# Side-chain edits to a minibinder against a bacterial SH3 domain

The starting design was a 68-residue minibinder with three helices, directed at a bacterial dipeptidyl-peptidase SH3 domain-containing protein from Alphaproteobacteria. All structures and binding effects described here were computed, and none was measured.

Target sequence: MSASPHYPIPTGQLSLSGPIARPEPGTLPIRGDVAHIALSDRFLVPHYVVPTIMEVAASAAPVYLAMDRESDVILTLEPGATFEALDVTSNWVWGCCGPEGPSGYVARDAFAG

Starting design: QRDFLDKLSKSEKKEFIKARAKRQGFDIDNKEKLREQLRDLLNYGDNSGISEERKEEILQELMDILLQ

Predicted starting complex, target first:
């Protein structure tokens, strides 16, 4: 069962301090074109996504740094664990373990549903 | 996927992105510096699988929003 979590959209006047240094890949739910909506006051991208909750099925699911099963595994999700999906394709789900990360790619068939 | 900005009108999306860009220190008054800053953004995490052609499209989209 998946549902969209509620994340307040940052509003109000913001202080300027210069561009924030880019985080290491896989540490925050941001890539070149898309970021988790909760990061919209910290990072600029053309698309901000409200995540959809997906659940890992019966087998543990590695979270990869890239869309490549040979890329580094950031962590492994246990069966039944939730994952915040930000971009879902037929083969891969890009998402995160909450708005402060980590983030990465999980095989689409690892999820129930 | 569900892009939050698609719920906004064209002008609302522009204001949203401009406000964030200004807060984050992008120089919307200097076209060449802005382009460099956006290029740095788009090269972040070169693990994304985004083609160079797609990165250029995104860069131009952001330039169009921020300079107008």
């Amino acid at each position: 069962m998946s549902a969209s979590p509620h994340y307040p959209i940052p509003t109000g006047q913001l202080s300027l301090s210069g561009p924030i240094a880019r985080p290491e890949p896989g540490t925050l739910p941001i890539r070149g074109d898309v970021a988790h909506i909760a990061l919209s006051d910290r990072f600029l991208v053309p698309h901000y996504v409200v995540p959809t909750i997906m659940e890992v099925a019966a087998s543990a699911a590695p979270v990869y740094l890239a869309m490549d099963r040979e890329s580094d595994v950031i962590l492994t999700l246990e069966p039944g664990a939730t994952f915040e999906a930000l971009d879902v394709t037929s083969n891969w789900v890009w998402g995160c373990c909450g708005p402060e990360g980590p983030s990465g790619y999980v095989a689409r068939d690892a999820f129930a549903g | 996927q569900r892009d939050f900005l698609d719920k906004l009108s064209k002008s609302e999306k522009k204001e949203f992105i401009k406000a964030r860009a200004k807060r984050q220190g992008f120089d919307i008054d200097n076209k060449e510096k802005l382009r460099e800053q956006l290029r740095d953004l788009l090269n972040y995490g070169d693990n994304s699988g985004i083609s160079e052609e797609r990165k250029e499209e995104i860069l131009q989209e952001l330039m169009d929003i921020l300079l107008q």

The binder's N-terminal loop lay along target H47 and Y48, with binder F4 making a backbone hydrogen bond to Y48. Helix 1 covered target S40 and R42 to L44, helix 3 rested on target P46, and binder Y44, in the loop after helix 2, met target R22. Each design was built on the running best and compared with it. Edits always refer to binder residues.

## The N-terminal loop, helix 1 and position 44

D3N with Q24N was predicted to strengthen binding. In the N-terminal loop, binder N3 kept the hydrogen bond to the target Y48 backbone and added one to the P46 backbone, plausibly because an amide can donate where a carboxylate cannot. In helix 1, binder N24 bonded to the backbone of target R42 instead of F43 and L44. The pose shifted too, and neither edit could be credited alone. Both entered the running best.

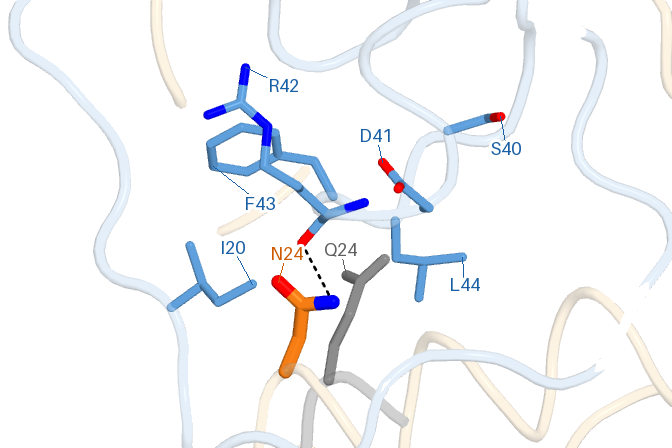
Q24N near target R42, F43 and L44, with the old side chain gray, the new one orange and target residues blue. Dashes in these pictures mark polar contacts in a single prediction; the discussion ignores those that don't recur across predictions.

N3D with Y44F was expected to reduce affinity greatly. Binder D3 gave up the bond to target P46. Binder F44 still lay against target R22 and R31 but lacked the hydroxyl that had presumably bonded to the P23 backbone. Either loss could have mattered, and the pair was dropped.

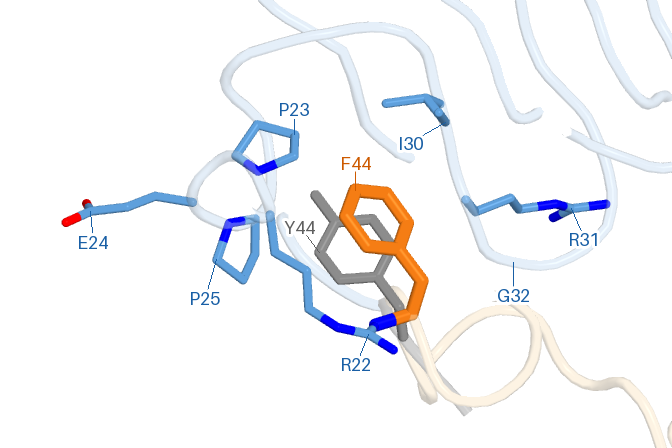
Y44F beside target R22, P23 and R31.

R20I, N24F and N47S together underperformed badly in silico and were discarded. The first two removed helix 1 side chains that had bonded to the backbone of target S40 and R42, while loop residue N47 had only grazed target G32. No reliable pose emerged, so any structural explanation remained tentative.

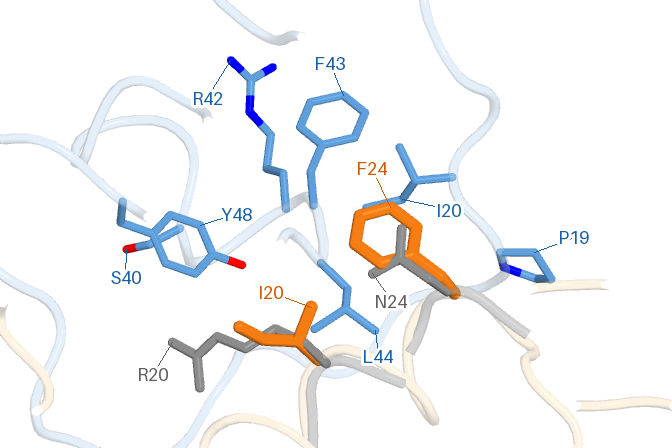
N24F and R20I laid onto the earlier pose, near target S40, R42 and F43.

R23E gave a poorer predicted binder and was not kept. In helix 1, binder R23 had hydrogen-bonded to the backbone of target D41, whereas E23 hardly reached that residue. Glutamate could not donate that bond, which may have been costly in this background.

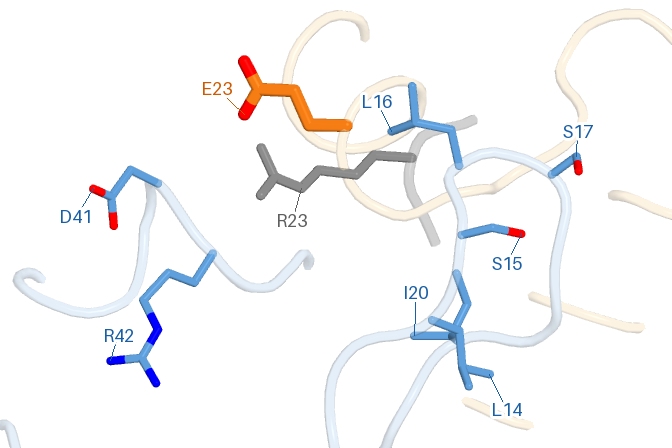
R23E near target D41 and R42.

## Helices 2 and 3 and their connecting loop

I58L was expected to enhance affinity and was carried forward. Both side chains sat on target P46 from helix 3, but binder I17 now also met target L44, and binder L42 met P46. Leucine's different branching may have let the helices settle more closely around this nonpolar patch.

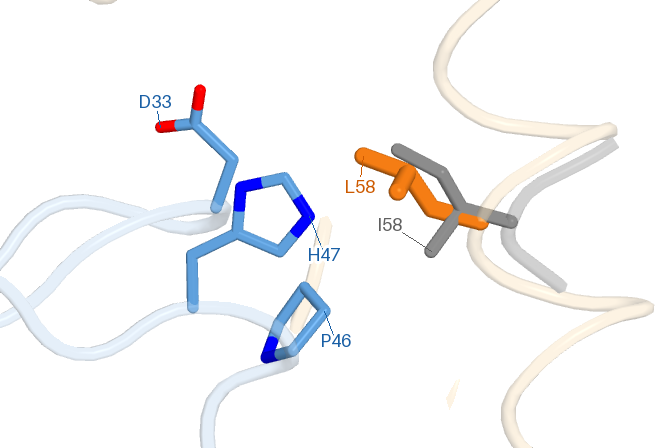
I58L beside target D33, P46 and H47.

L41A outperformed the running best in silico and replaced it. In helix 2, binder L41 had leaned on target L44, while A41 only brushed target R22 and G32. Binder Y44 gained contact with target P25, and binder N24 formed a backbone bond with target I20. The smaller side chain may have given its neighbours room to approach.

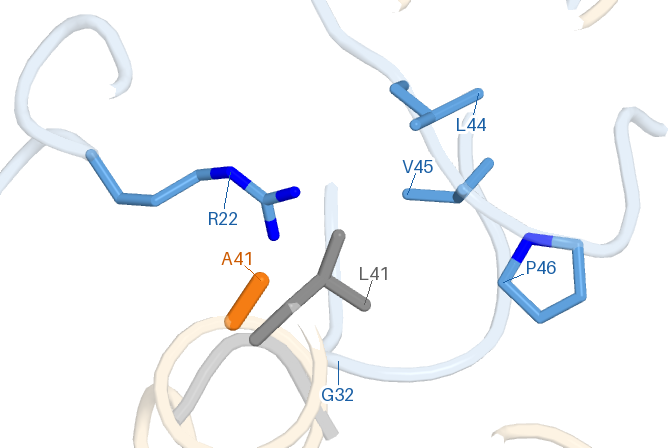
L41A near target R22, G32 and L44.

G45L was predicted to weaken binding, so glycine stayed. Binder L45 pressed on target P25, which the glycine had scarcely reached, but binder Y44 lost P25 and target I30. The added bulk appeared to compete with the tyrosine, although the loop may also have needed glycine's flexibility.

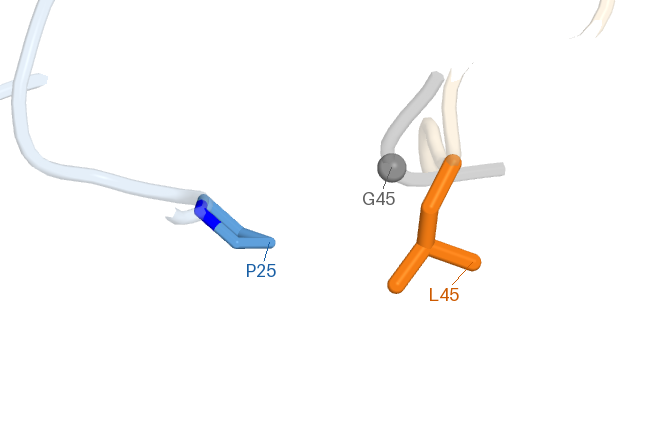
G45L beside target P25.

## The N-terminus and the helical contacts

Q1R, F26A and L58I made a much poorer predicted binder and were rejected. Binder Q1 had contacted target V49, L86 and D87 and bonded to T52. R1 formed salt bridges with target D33 and D87 but also approached the like-charged R31. Binder A26 lost the phenylalanine's loop contacts with target P19 and L44, and I58, though still on target P46, undid an earlier favorable edit. The salt bridges evidently did not offset the other changes.

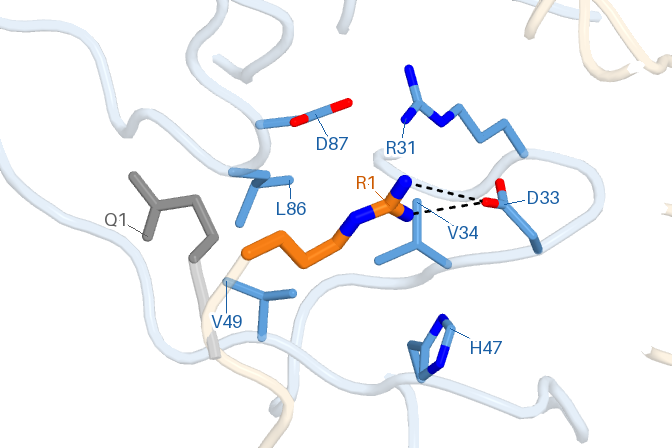
Q1R among target R31, D33, V49 and D87.

Q1E, R23G and A41G underperformed in silico and were set aside. Binder E1 lost the glutamine's contacts and placed its negative charge near target D87. Binder G23 and G41 made backbone bonds to target S15 and R22, respectively, but glycine tends to destabilize helices. Charge repulsion and looser helices were both possible causes.

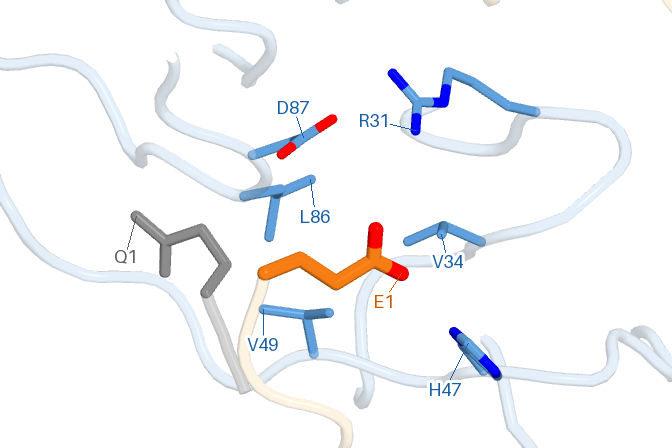
Q1E near target V49, L86 and D87, with the old binder laid onto the new pose.

Q1S with I17L left predicted binding essentially unchanged and was not adopted. Binder S1 made no persistent contact, and L17 in helix 1 rested on target L44 as isoleucine had. Unless the two effects cancelled, the glutamine's contacts were worth little.

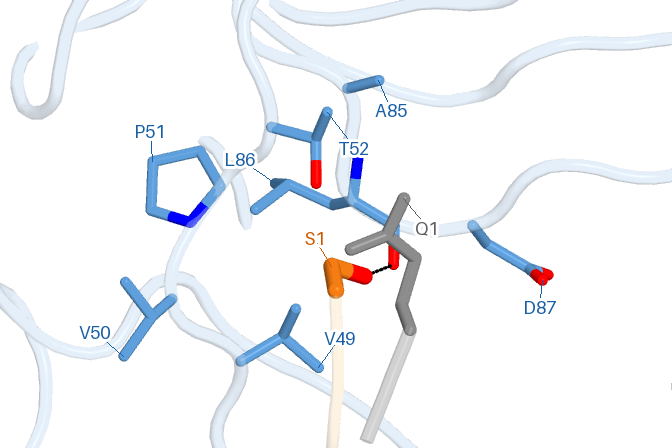
Q1S near target V49, T52 and L86.

Q37H, R54E and L58W were predicted to weaken binding sharply and were dropped. Binder H37 in helix 2 preserved the contact with target P19, and E54 in helix 3 lost a marginal one with target H47. Binder W58 spanned target D33 and P46, while binder L62 came off P46. The large indole may have crowded this patch, but it was not tested alone.

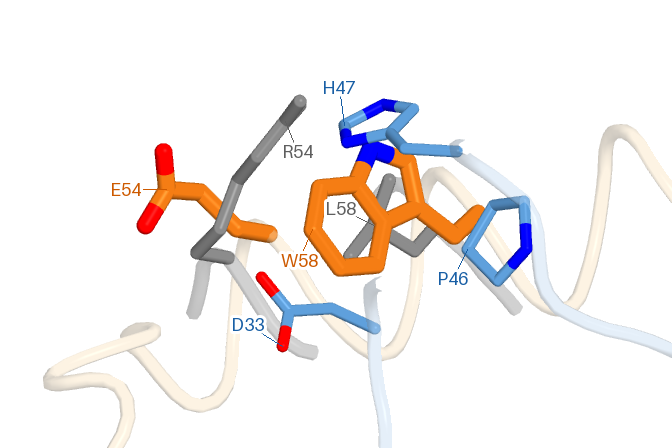
L58W and R54E near target D33, P46 and H47.

L5K alone was expected to reduce affinity substantially, and leucine was retained. Binder L5 had lain against target Y48, whereas K5 found no lasting partner. Binder Q1 also lost target V49, T52 and L86, suggesting that the leucine's hydrophobic contact helped hold the whole N-terminal loop in place.

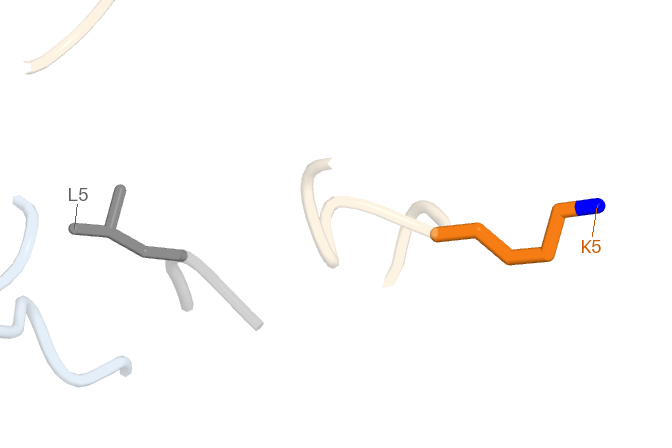
L5K with the old binder laid onto the new pose, where no target residue was close enough to draw.

## Aromatic contacts and the interface rim

R2I, D27L and Y44K produced a far poorer predicted binder, which was discarded. Binder position 2 remained marginal, and position 27 stayed clear of the target. Binder Y44 had nestled among target R22, P23, P25, I30, R31 and G32, but K44 only skimmed R22. Exchanging a broad ring for a positive charge beside arginines was the likeliest cause, though it was not isolated.

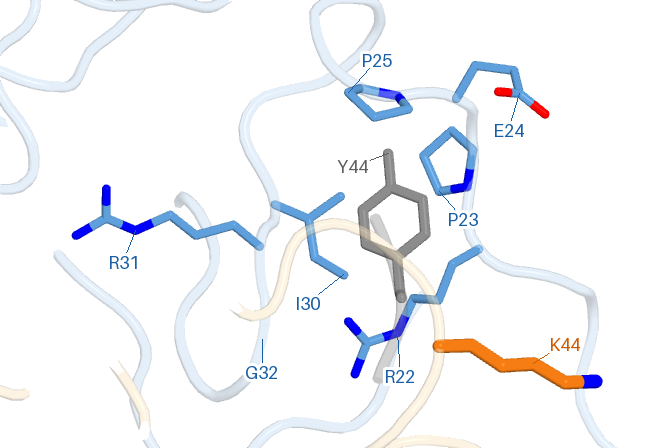
Y44K near target R22, P23, P25, I30 and R31.

I17Y, A21G and R23W, all in helix 1, strongly underperformed in silico and were not kept. Binder Y17 extended from target L44 to P46, and G21 stayed as marginal as the alanine. Binder W23 spread over target L14, S15, I20 and R42 and bonded to the D41 and R42 backbone. However, binder F26 and Q37 both left target P19, so the bulky rings may have gained contacts by displacing others.

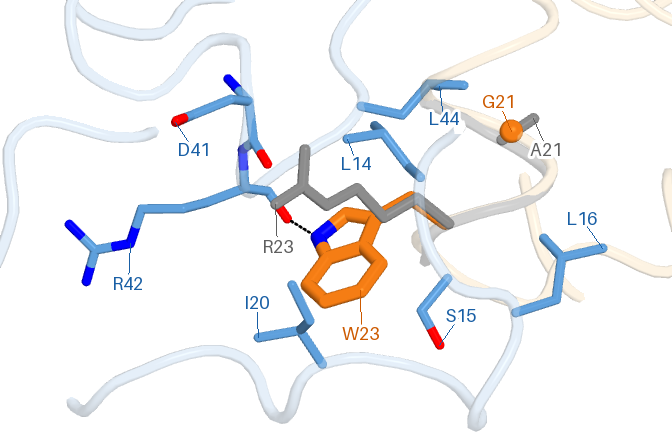
R23W and A21G near target L14, I20, R42 and L44, with the old binder laid onto the new pose.

Q1S, F4W and R23E together were predicted to strengthen binding and became the running best. Binder S1 traded the glutamine's contacts for a bond to the target L86 backbone. Binder W4 retained the phenylalanine's contacts with target I37 and Y48, and E23 remained peripheral, while binder R20 gained contact with target D41. The larger ring was a plausible contributor, since R23E alone had been unfavorable and Q1S had appeared in a neutral pair. The backgrounds differed, however, and F4W was never tested separately.

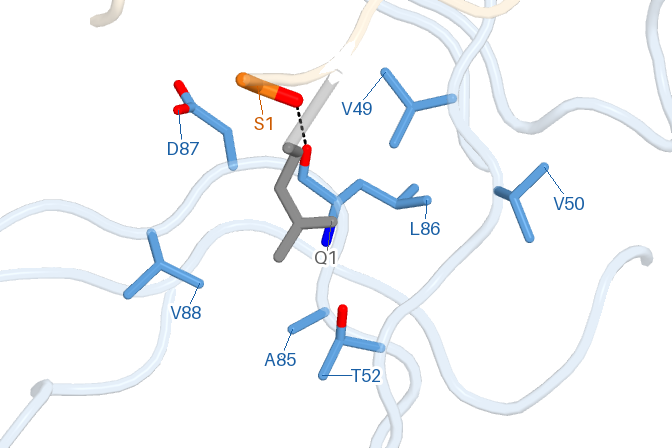
Q1S near target T52, L86 and D87.

G49A performed about the same in silico and was not carried forward. In the loop before helix 3, binder A49 turned a glancing contact with target M67 into a closer one, and binder I50 reached target G32. These additions brought no clear predicted benefit.

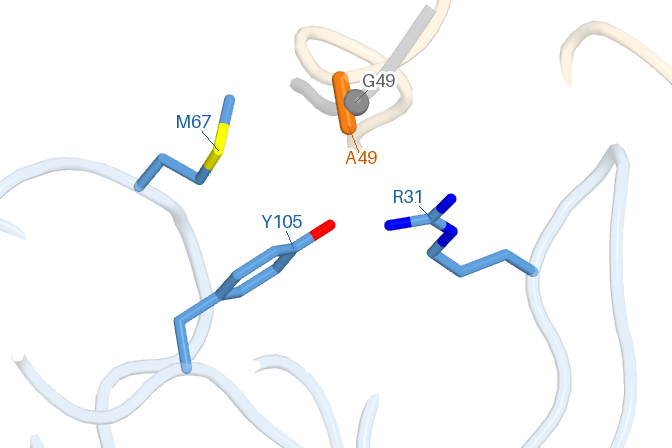
G49A near target R31, M67 and Y105.

R2F, K33N and Q37Y were expected to reduce affinity markedly and were rejected. Binder F2 lost the arginine's bond to the target V50 backbone. Position 33 in helix 2 stayed off the target, and binder Y37 kept the contact with target P19. Binder N24 also lost its bonds to target I20 and R42, but the contacts did not reveal which edit was responsible.

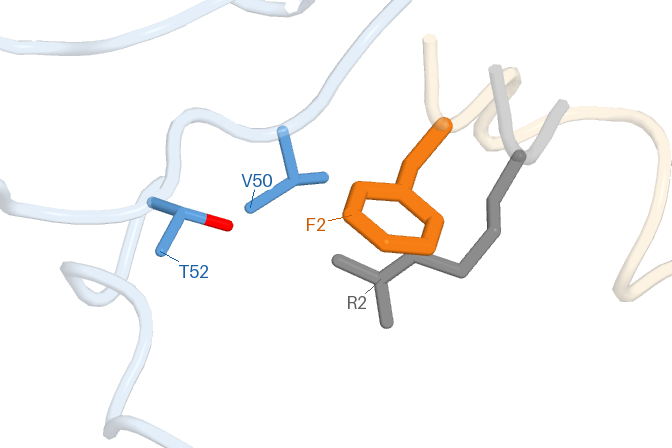
R2F near target V50 and T52.

## The resulting interface

The best design overall carried Q1S, D3N, F4W, R23E, Q24N, L41A and I58L. It was a far better predicted binder than the start, and its interface was modelled with confidence.

Final design: SRNWLDKLSKSEKKEFIKARAKENGFDIDNKEKLREQLRDALNYGDNSGISEERKEELLQELMDILLQ

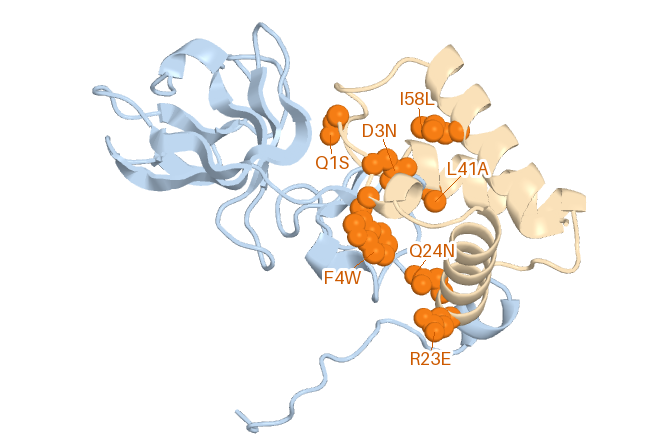
The final complex, with the target pale blue, the binder pale orange and side chains that differ from the start as orange spheres.

The predictions favored a hydrophobic grip on target Y48, supplied by an aromatic residue at binder position 4, leucine at 5 and F16. On the neighbouring patch, they favored moderately sized aliphatic residues, with binder L42, L58 and L62 on target P46 and binder I17 on target L44. Binder F26 bridged target L44 and P19, and Y44 filled the site around target R22, P23, P25, I30 and R31.

The target's exposed backbone appeared to suit hydrogen-bond donors: binder R2 at target V50, N3 at P46 and Y48, R20 at S40, and N24 at R42. Alanine at binder position 41 and glycine at 45 were preferred, probably because they left room for nearby contacts.

The predictions disfavored lysine at binder position 5 and leucine at 45. With less certainty, because those edits came in combinations, they also disfavored replacing binder Y44 or F26, charging position 1, introducing glycine into helices, and putting large rings at positions 17, 23 or 58. Added contacts often brought no predicted gain when established ones were lost.